Substitutions in a nanobody against a PadR family regulator

A phenylalanine, set on a helix near a pair of arginines, marks this site on a PadR family transcriptional regulator from Actinomycetes. All structures and effects described here were predicted by computer, and no binding was measured.

Target: MVRAIAPQEVTPLPADPAEPTTGRSRKLNATSYVVLGMLSFGPATSYQLKQRVGRTIGNFWAFAHSQLYDEPARLAAAGLVTRTTEEGGRRKRTYEITDEGREALAEWLAEPTLEQTEVRDTGLLKLFFCVGASPEDIRRLAAQRYQSHRDRADGYDQQRAEIEEMADRWQLKTLELGMRYERTVEKFWKDLMEELDREPP

Starting nanobody, numbered sequentially: QVQLQESGGGLVQAGGSLRLSCAASGSISGVNETTWYRQAPGKQREWVATMYKSGSTEYASSVEGRFTLSRDNAKNTVYLQMNSLKPEDTAVYYCNLERWVLSYWGQGTQVTVSS

Backbone model:
């Protein structure tokens, strides 16, 4: 099998003594693979994982807060990561992906992605029901959604400028898709807002 | 790819001082955290100090008041000033940088504090 992700050259951390594993690696979920993926960029504490996610995929993937704190320990129990306990008063635990974890990540990346993309858009939902809305409410909806999507699109432009020399090609592609989506939806609401100004409901 | 090189270690008598340097091969602009760790033979790695992007710092209780972090962005270097050294500070000291989503480590520099 050809590996999908090449490891960065880093100095390995000394490992704590091995803990027993219970081996349920076949029950991995999206959070599991996010943790494995972030650790493939280098070792991290749970706090650092949270920060990495927030700077990157948090733009398009929602997490429950506790998931990023609990999942690394489960992966360690399954042998997909190692855990090193840091001393020095803060007792932070640093996780590092194993060869087994890299293999699980590569296997997941090779799997067909057959799930339908889910879009939950309250603005679109309200628009669908606007036969019951006042003209002023419809105009306000269009203006608010236009502004919101413009602001997010501008935010993506700013983010790209900040990370352009750090992010890899594939990370930049996810940012590009987000920007294209926001600009497309922005244009829809702008056009609707202008239509409503010309031809009130 | 950023490479790190620690320097400034050596042999010093108790009560003495050393300044460790962690030189990066590229810009440290955008570095989220800079952390020093240390490890004595046969022991687990111990967190020593962290400097955040904001410039705020945190120190392990065992070194607080004696060690000071600083950085020089023009030289792409982070420093650990170690004063009032004790024999229990003897260890290999490692520098770690967290930039974006990547974690960079140096090879370490030996600090030995004699009685």
């Amino acid at each position: 099998m050809v590996r999908a992700i090449a490891p960065q050259e880093v100095t390995p951390l000394p490992a704590d003594p091995a803990e027993p594993t219970t081996g349920r690696s076949r029950k991995l979920n999206a959070t599991s693979y996010v943790v494995l993926g972030m650790l493939s960029f280098g070792p991290a504490t749970s706090y650092q994982l949270k920060q990495r996610v927030g700077r990157t995929i948090g733009n398009f993937w929602a997490f429950a807060h506790s998931q990023l704190y609990d999942e690394p320990a489960r992966l360690a129990a399954a042998g997909l990561v190692t855990r090193t306990t840091e001393e020095g008063g803060r007792r932070k635990r640093t996780y590092e992906i194993t060869d087994e974890g890299r293999e699980a990540l590569a296997e997941w990346l090779a799997e067909p992605t057959l799930e339908q993309t889910e879009v939950r858009d309250t603005g679109l939902l309200k628009l669908f029901f606007c036969v019951g809305a006042s003209p002023e409410d419809i105009r306000r909806l269009a203006a608010q959604r236009y502004q919101s999507h413009r602001d997010r699109a501008d935010g993506y432009d700013q983010q790209r400028a900040e990370i352009e020399e750090m992010a890899d090609r594939w990370q930049l592609k996810t940012l590009e898709l987000g920007m294209r989506y926001e600009r497309t939806v922005e244009k829809f609401w702008k056009d609707l807002m202008e239509e409503l100004d010309r031809e009130p409901p | 790819q950023v490479q790190l090189q620690e320097s400034g270690g050596g042999l010093v008598q108790a009560g003495g001082s050393l300044r460790l340097s962690c030189a990066a091969s590229g810009s440290i602009s955008g570095v989220n955290e800079t952390t020093w760790y240390r490890q004595a033979p046969g022991k687990q790695r111990e967190w020593v100090a962290t400097m955040y992007k904001s410039g705020s710092t945190e120190y392990a209780s065992s070194v607080e008041g004696r060690f000071t972090l600083s950085r020089d962005n023009a030289k792409n270097t982070v420093y650990l000033q170690m004063n009032s050294l004790k024999p229990e500070d003897t260890a290999v000291y490692y520098c770690n940088l967290e930039r974006w989503v990547l974690s960079y480590w140096g090879q370490g520099t030996q600090v030995t504090v004699s009685s």

The binder's CDR3 lay across the target's helices. Its Glu98 formed salt bridges with target Arg52 and Arg55, its Trp100 rested on Arg55, Thr56, Ile163 and Met166, and its Val101 and Leu102 met Phe41. The framework and CDR2 held a target loop running from Glu86 to Arg90. Each mutant was compared with the parent sequence, the best design up to that point.

N32A+V101T+S103P ranked worse. In the parent, binder Asn32 had grazed target Arg55, Val101 had lain against Phe41 and Arg52, and Ser103 against Gly42. The mutant could not be placed reliably, and no single substitution could be blamed.

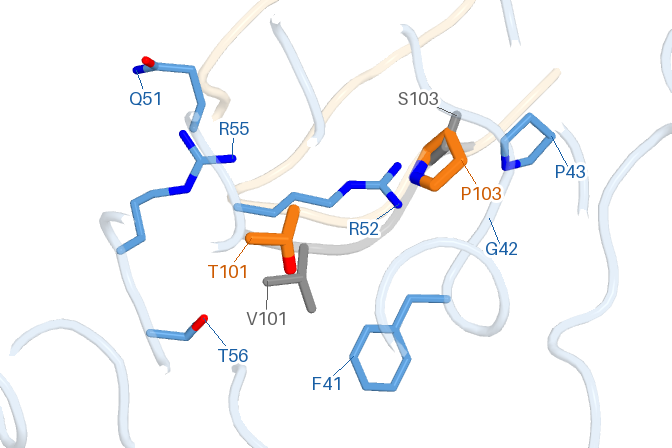
V101T+S103P overlaid on the parent's pose near target Phe41, Gly42 and Arg52, with old side chains gray, new ones orange and target residues blue. Here and below, any dashes link polar atoms that lie close in one sampled model; the text goes by what most predictions agree on, which may be fewer bonds.

V101P caused a large decrease in predicted affinity. Binder Val101 had also made a backbone hydrogen bond to target Arg52. Proline lacks an amide hydrogen and restricts the backbone, so it may have distorted this arrangement, though no dependable pose emerged.

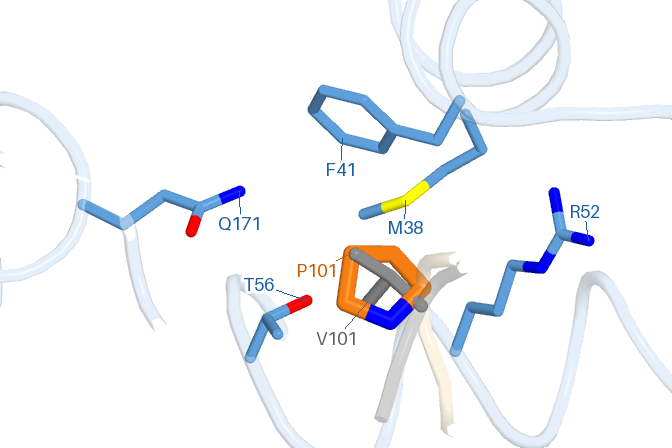
V101P overlaid on the parent's pose near target Phe41 and Arg52.

For E58L+S103T, the predicted effect was negative. Leucine could not keep the salt bridge from binder Glu58 to target Arg90, and threonine added a branch beside target Gly42. Either might have mattered, since the new pose was uncertain.

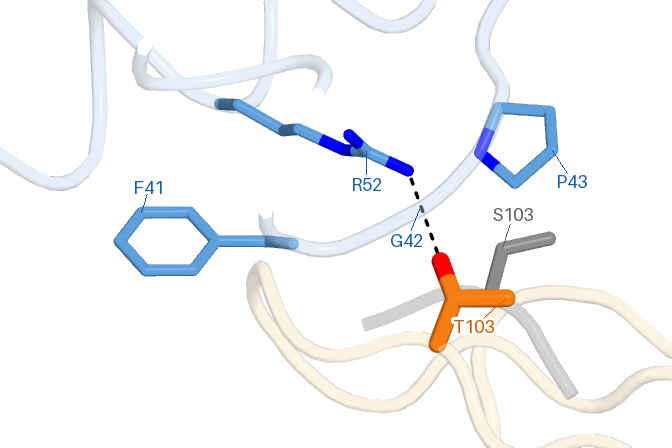
S103T beside target Phe41, Gly42 and Pro43.

V101Y ranked below the parent and gave no trustworthy pose. The space that the binder's valine occupied between target Phe41 and Arg52 was perhaps too tight for an aromatic ring.

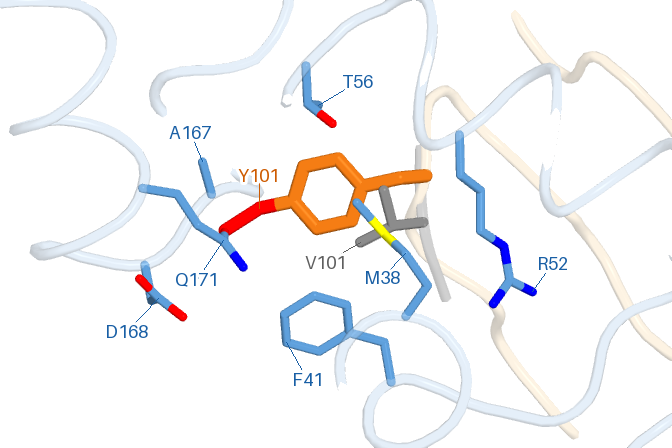
V101Y among target Met38, Phe41 and Arg52.

Y52L+E98S was predicted to be highly damaging. Binder Tyr52 had made no stable contact, whereas Glu98 had paired with target Arg52 and Arg55. Losing that charge was a plausible cause, but the substitutions were not separated and the mutant's placement was unresolved.

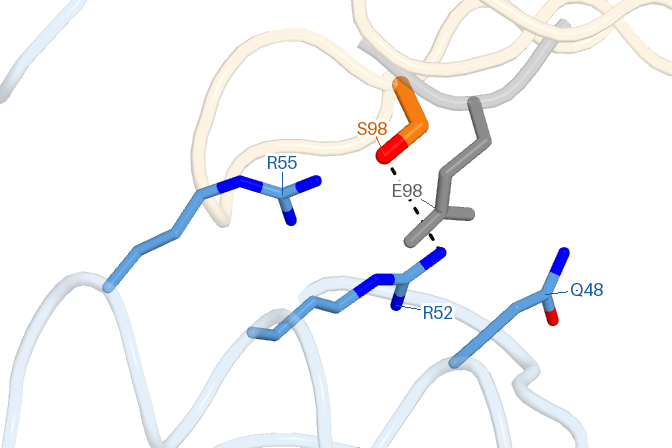
E98S near target Gln48, Arg52 and Arg55.

With V101D, predicted affinity decreased sharply and no reliable pose was found. Despite the nearby target arginines, an acid probably suited this spot poorly, because lying against target Phe41 would cost it favorable contact with water.

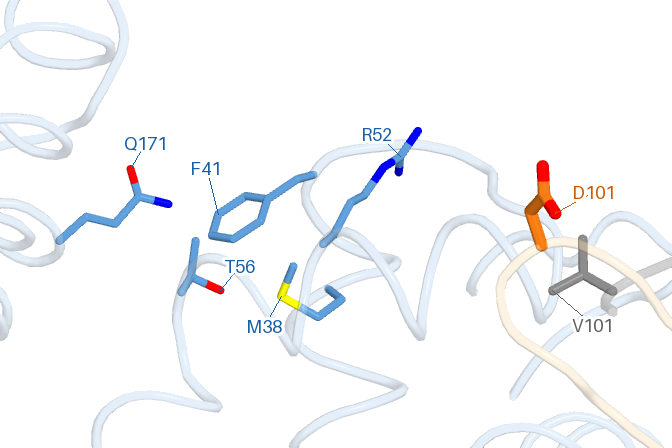
V101D near target Phe41 and Arg52.

L102V ranked better and became the parent sequence. The leucine had packed against target Phe41, while the shorter valine only brushed Phe41 and Arg52. However, binder Val101 now reached target Met38, and binder Asn32 hydrogen-bonded to Arg55. The smaller side chain may have let its neighbors settle closer.

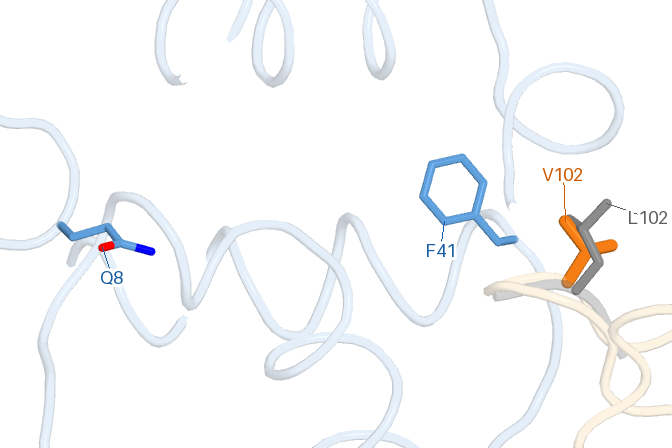
L102V with target Gln8 and Phe41.

S29L+G30L+V102Y increased predicted affinity and was carried forward. Binder Leu29 lost the serine's faint contact with target Met166, but Leu30 covered Glu162 and Met166, which the glycine had not engaged. Binder Tyr102 lay against target Phe41 and hydrogen-bonded to Gln171, suiting a surface with both aromatic and polar groups. Elsewhere, binder Tyr52 gained a hydrogen bond to target Lys92, while Trp100 lost its backbone bond to Arg55 and binder Lys53 approached that like charge. The gain belonged to the combination.

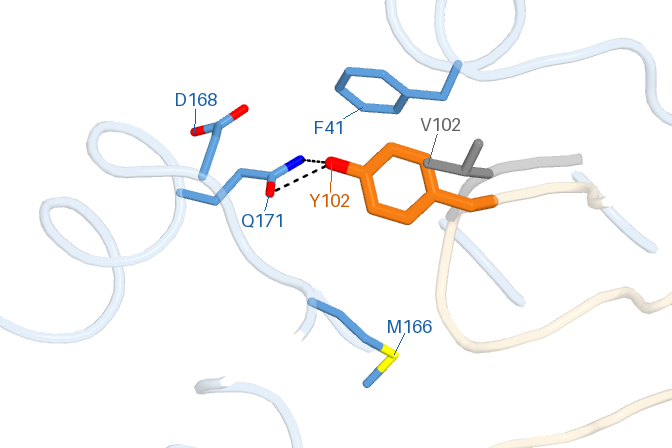
V102Y near target Phe41, Met166 and Gln171.

L30P+S103D+Y104D ranked far worse. Binder Pro30 kept little of the leucine's contact with target Glu162 and Met166. Binder Asp103 turned a light touch on target Arg52 into a salt bridge, and position 104 stayed out of contact. The pose shifted and binder Val101 lost its backbone bond to Arg52, changes that the new charge pair apparently could not offset.

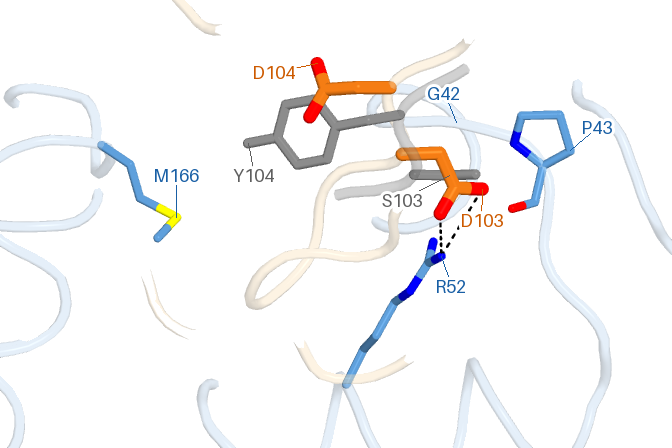
S103D+Y104D near target Gly42, Pro43 and Arg52.

The predicted effect of E33A+Y52F+W100V was strongly negative. It removed the groups through which binder Glu33 and Tyr52 hydrogen-bonded to target Gln48 and Lys92. It also removed the ring spanning target Thr56, Ile163, Met166, Ala167 and Gln171. Without a credible pose, these losses could not be weighed.

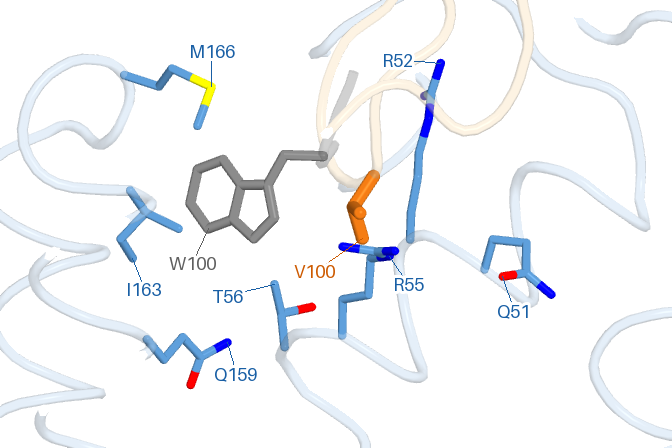
W100V overlaid on the parent's pose near target Thr56, Ile163 and Met166.

Y52T was predicted to be tolerated, ranking about level, and the parent was retained. The binder lost its hydrogen bond to target Lys92 and its Glu58 salt bridge to Arg90. Its Trp100 and Ser103 gained backbone bonds to target Arg55 and Phe41, respectively, which may have compensated.

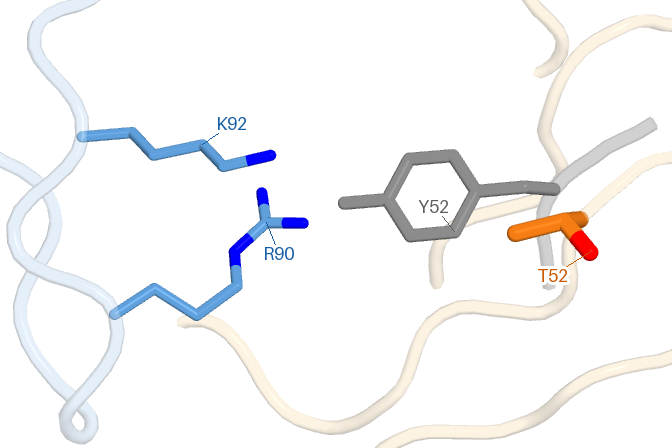
Y52T near target Arg90 and Lys92.

E33W+Y52R+K53E greatly decreased predicted affinity. Binder Trp33 still touched target Gln48 but lacked the glutamate's hydrogen bond. The binder's new Arg52 put a positive charge beside target Lys92, where tyrosine had hydrogen-bonded. Binder Glu53 ended the like-charge encounter with target Arg55 but found no partner, so one likely repulsion replaced another.

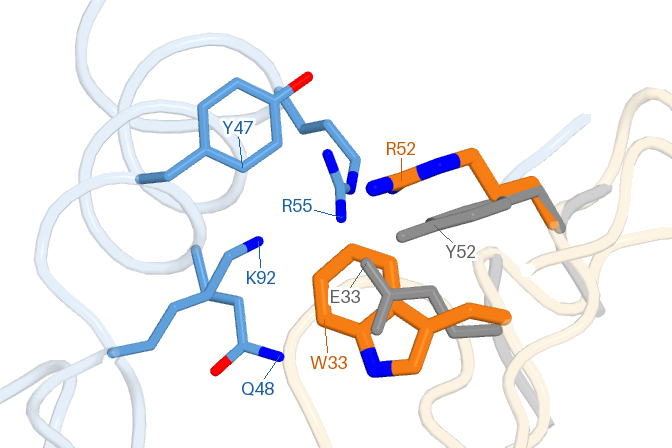
E33W+Y52R near target Gln48 and Lys92, with the parent overlaid on the new pose.

N32Y+Y104G was predicted to be advantageous and became the parent sequence. Binder Tyr32 packed against target Arg55 in place of the asparagine's hydrogen bond, and aromatic rings often sit well on arginine's flat charged group. Binder Glu98 regained its salt bridge to Arg55 and Trp100 its backbone bond, while Lys53 moved clear and Tyr102 reached target Met166. Position 104 had no steady contact before or after, though an indirect contribution remained possible.

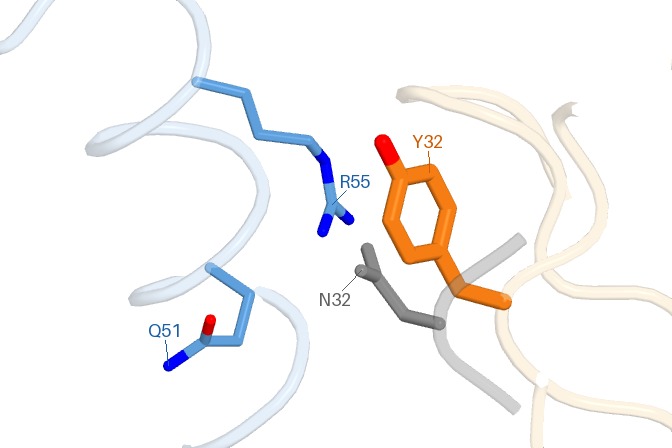
N32Y beside target Gln51 and Arg55.

T50E+W100V ranked much worse. Binder Glu50 replaced a hydrogen bond to target Arg90 with salt bridges to Arg90 and Lys92. Binder Val100 kept the backbone bond to target Arg55, but of the tryptophan's broad footprint only Ile163 remained, and the pose shifted. The lost packing probably outweighed the added charge pairs.

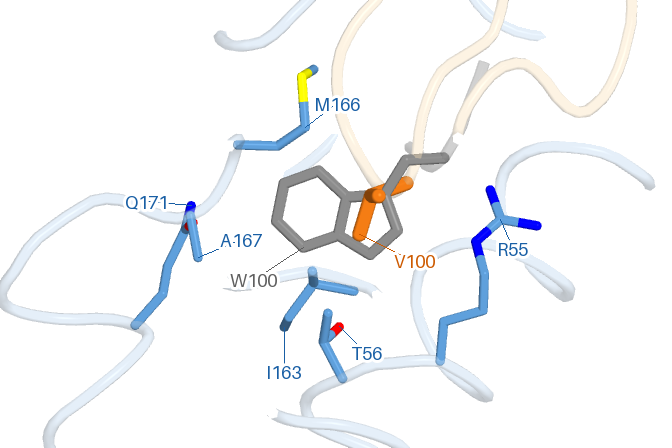
W100V near target Thr56, Ile163, Met166 and Ala167.

V101D, made on this later parent, was predicted to be severely damaging and again gave no dependable pose. The binder's valine had by now been nestled against target Met38, Phe41 and Arg52, a largely nonpolar setting likely to disfavor a carboxylate.

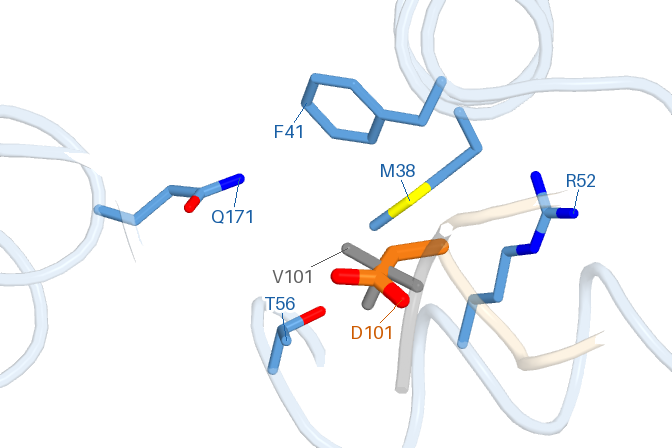
V101D overlaid on the parent's pose near target Met38, Phe41 and Arg52.

For Y32F+T50S+Y102K, predicted affinity decreased. Binder Phe32 preserved the packing on target Arg55, but Ser50 lost the hydrogen bond to Arg90 and only skimmed Lys92. Binder Lys102 gave up the bond to target Gln171 and most contact with Phe41 and Met166. A new salt bridge from binder Arg45 to target Glu86 seemingly did not make up for this.

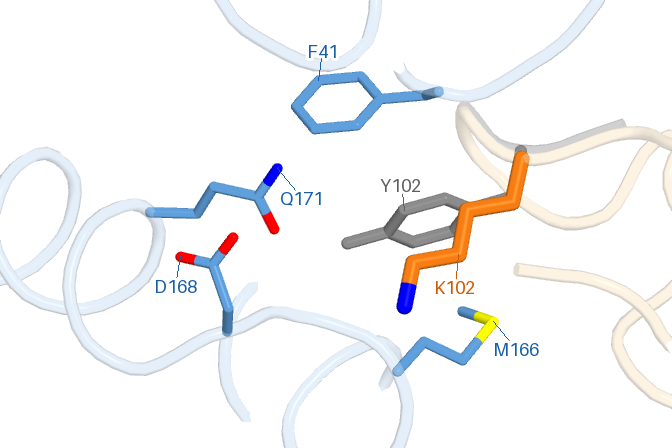
Y102K near target Phe41, Met166 and Gln171.

The best design overall carried S29L+G30L+N32Y+L102Y+Y104G. It ranked far better than the starting nanobody, and its interface was predicted with moderate confidence.

Final nanobody: QVQLQESGGGLVQAGGSLRLSCAASGSILLVYETTWYRQAPGKQREWVATMYKSGSTEYASSVEGRFTLSRDNAKNTVYLQMNSLKPEDTAVYYCNLERWVYSGWGQGTQVTVSS

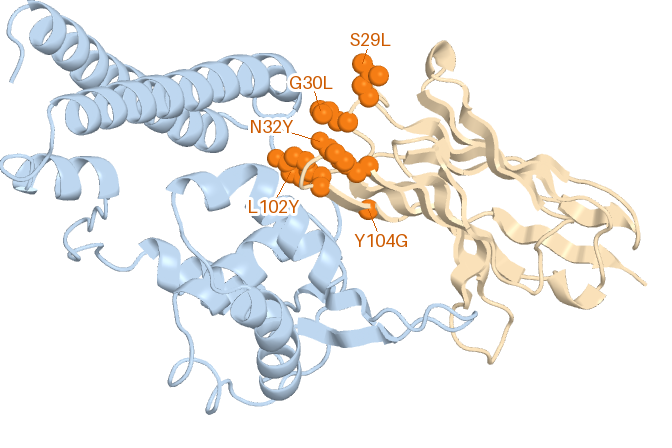
The final complex, with the target pale blue, the binder pale orange and side chains that differ from the start as orange spheres.

The predictions favored a CDR3 with an acid at 98 for target Arg52 and Arg55, a large aromatic at 100 over Ile163 and Met166, and a compact nonpolar residue at 101 against Met38 and Phe41. The best combinations added binder Tyr102 between target Phe41 and Gln171, Leu30 on Met166, and an aromatic at 32 on Arg55. They also kept the binder's polar Glu33 facing target Gln48, and its Thr50 and Glu58 facing Arg90.

The predictions argued most directly against proline, tyrosine or aspartate at binder position 101. Evidence from combined substitutions also discouraged shrinking binder Trp100, removing the charge at 98, placing lysine at 102 or setting a positive charge beside target Lys92. Extra salt bridges did not rescue mutants that gave up packing.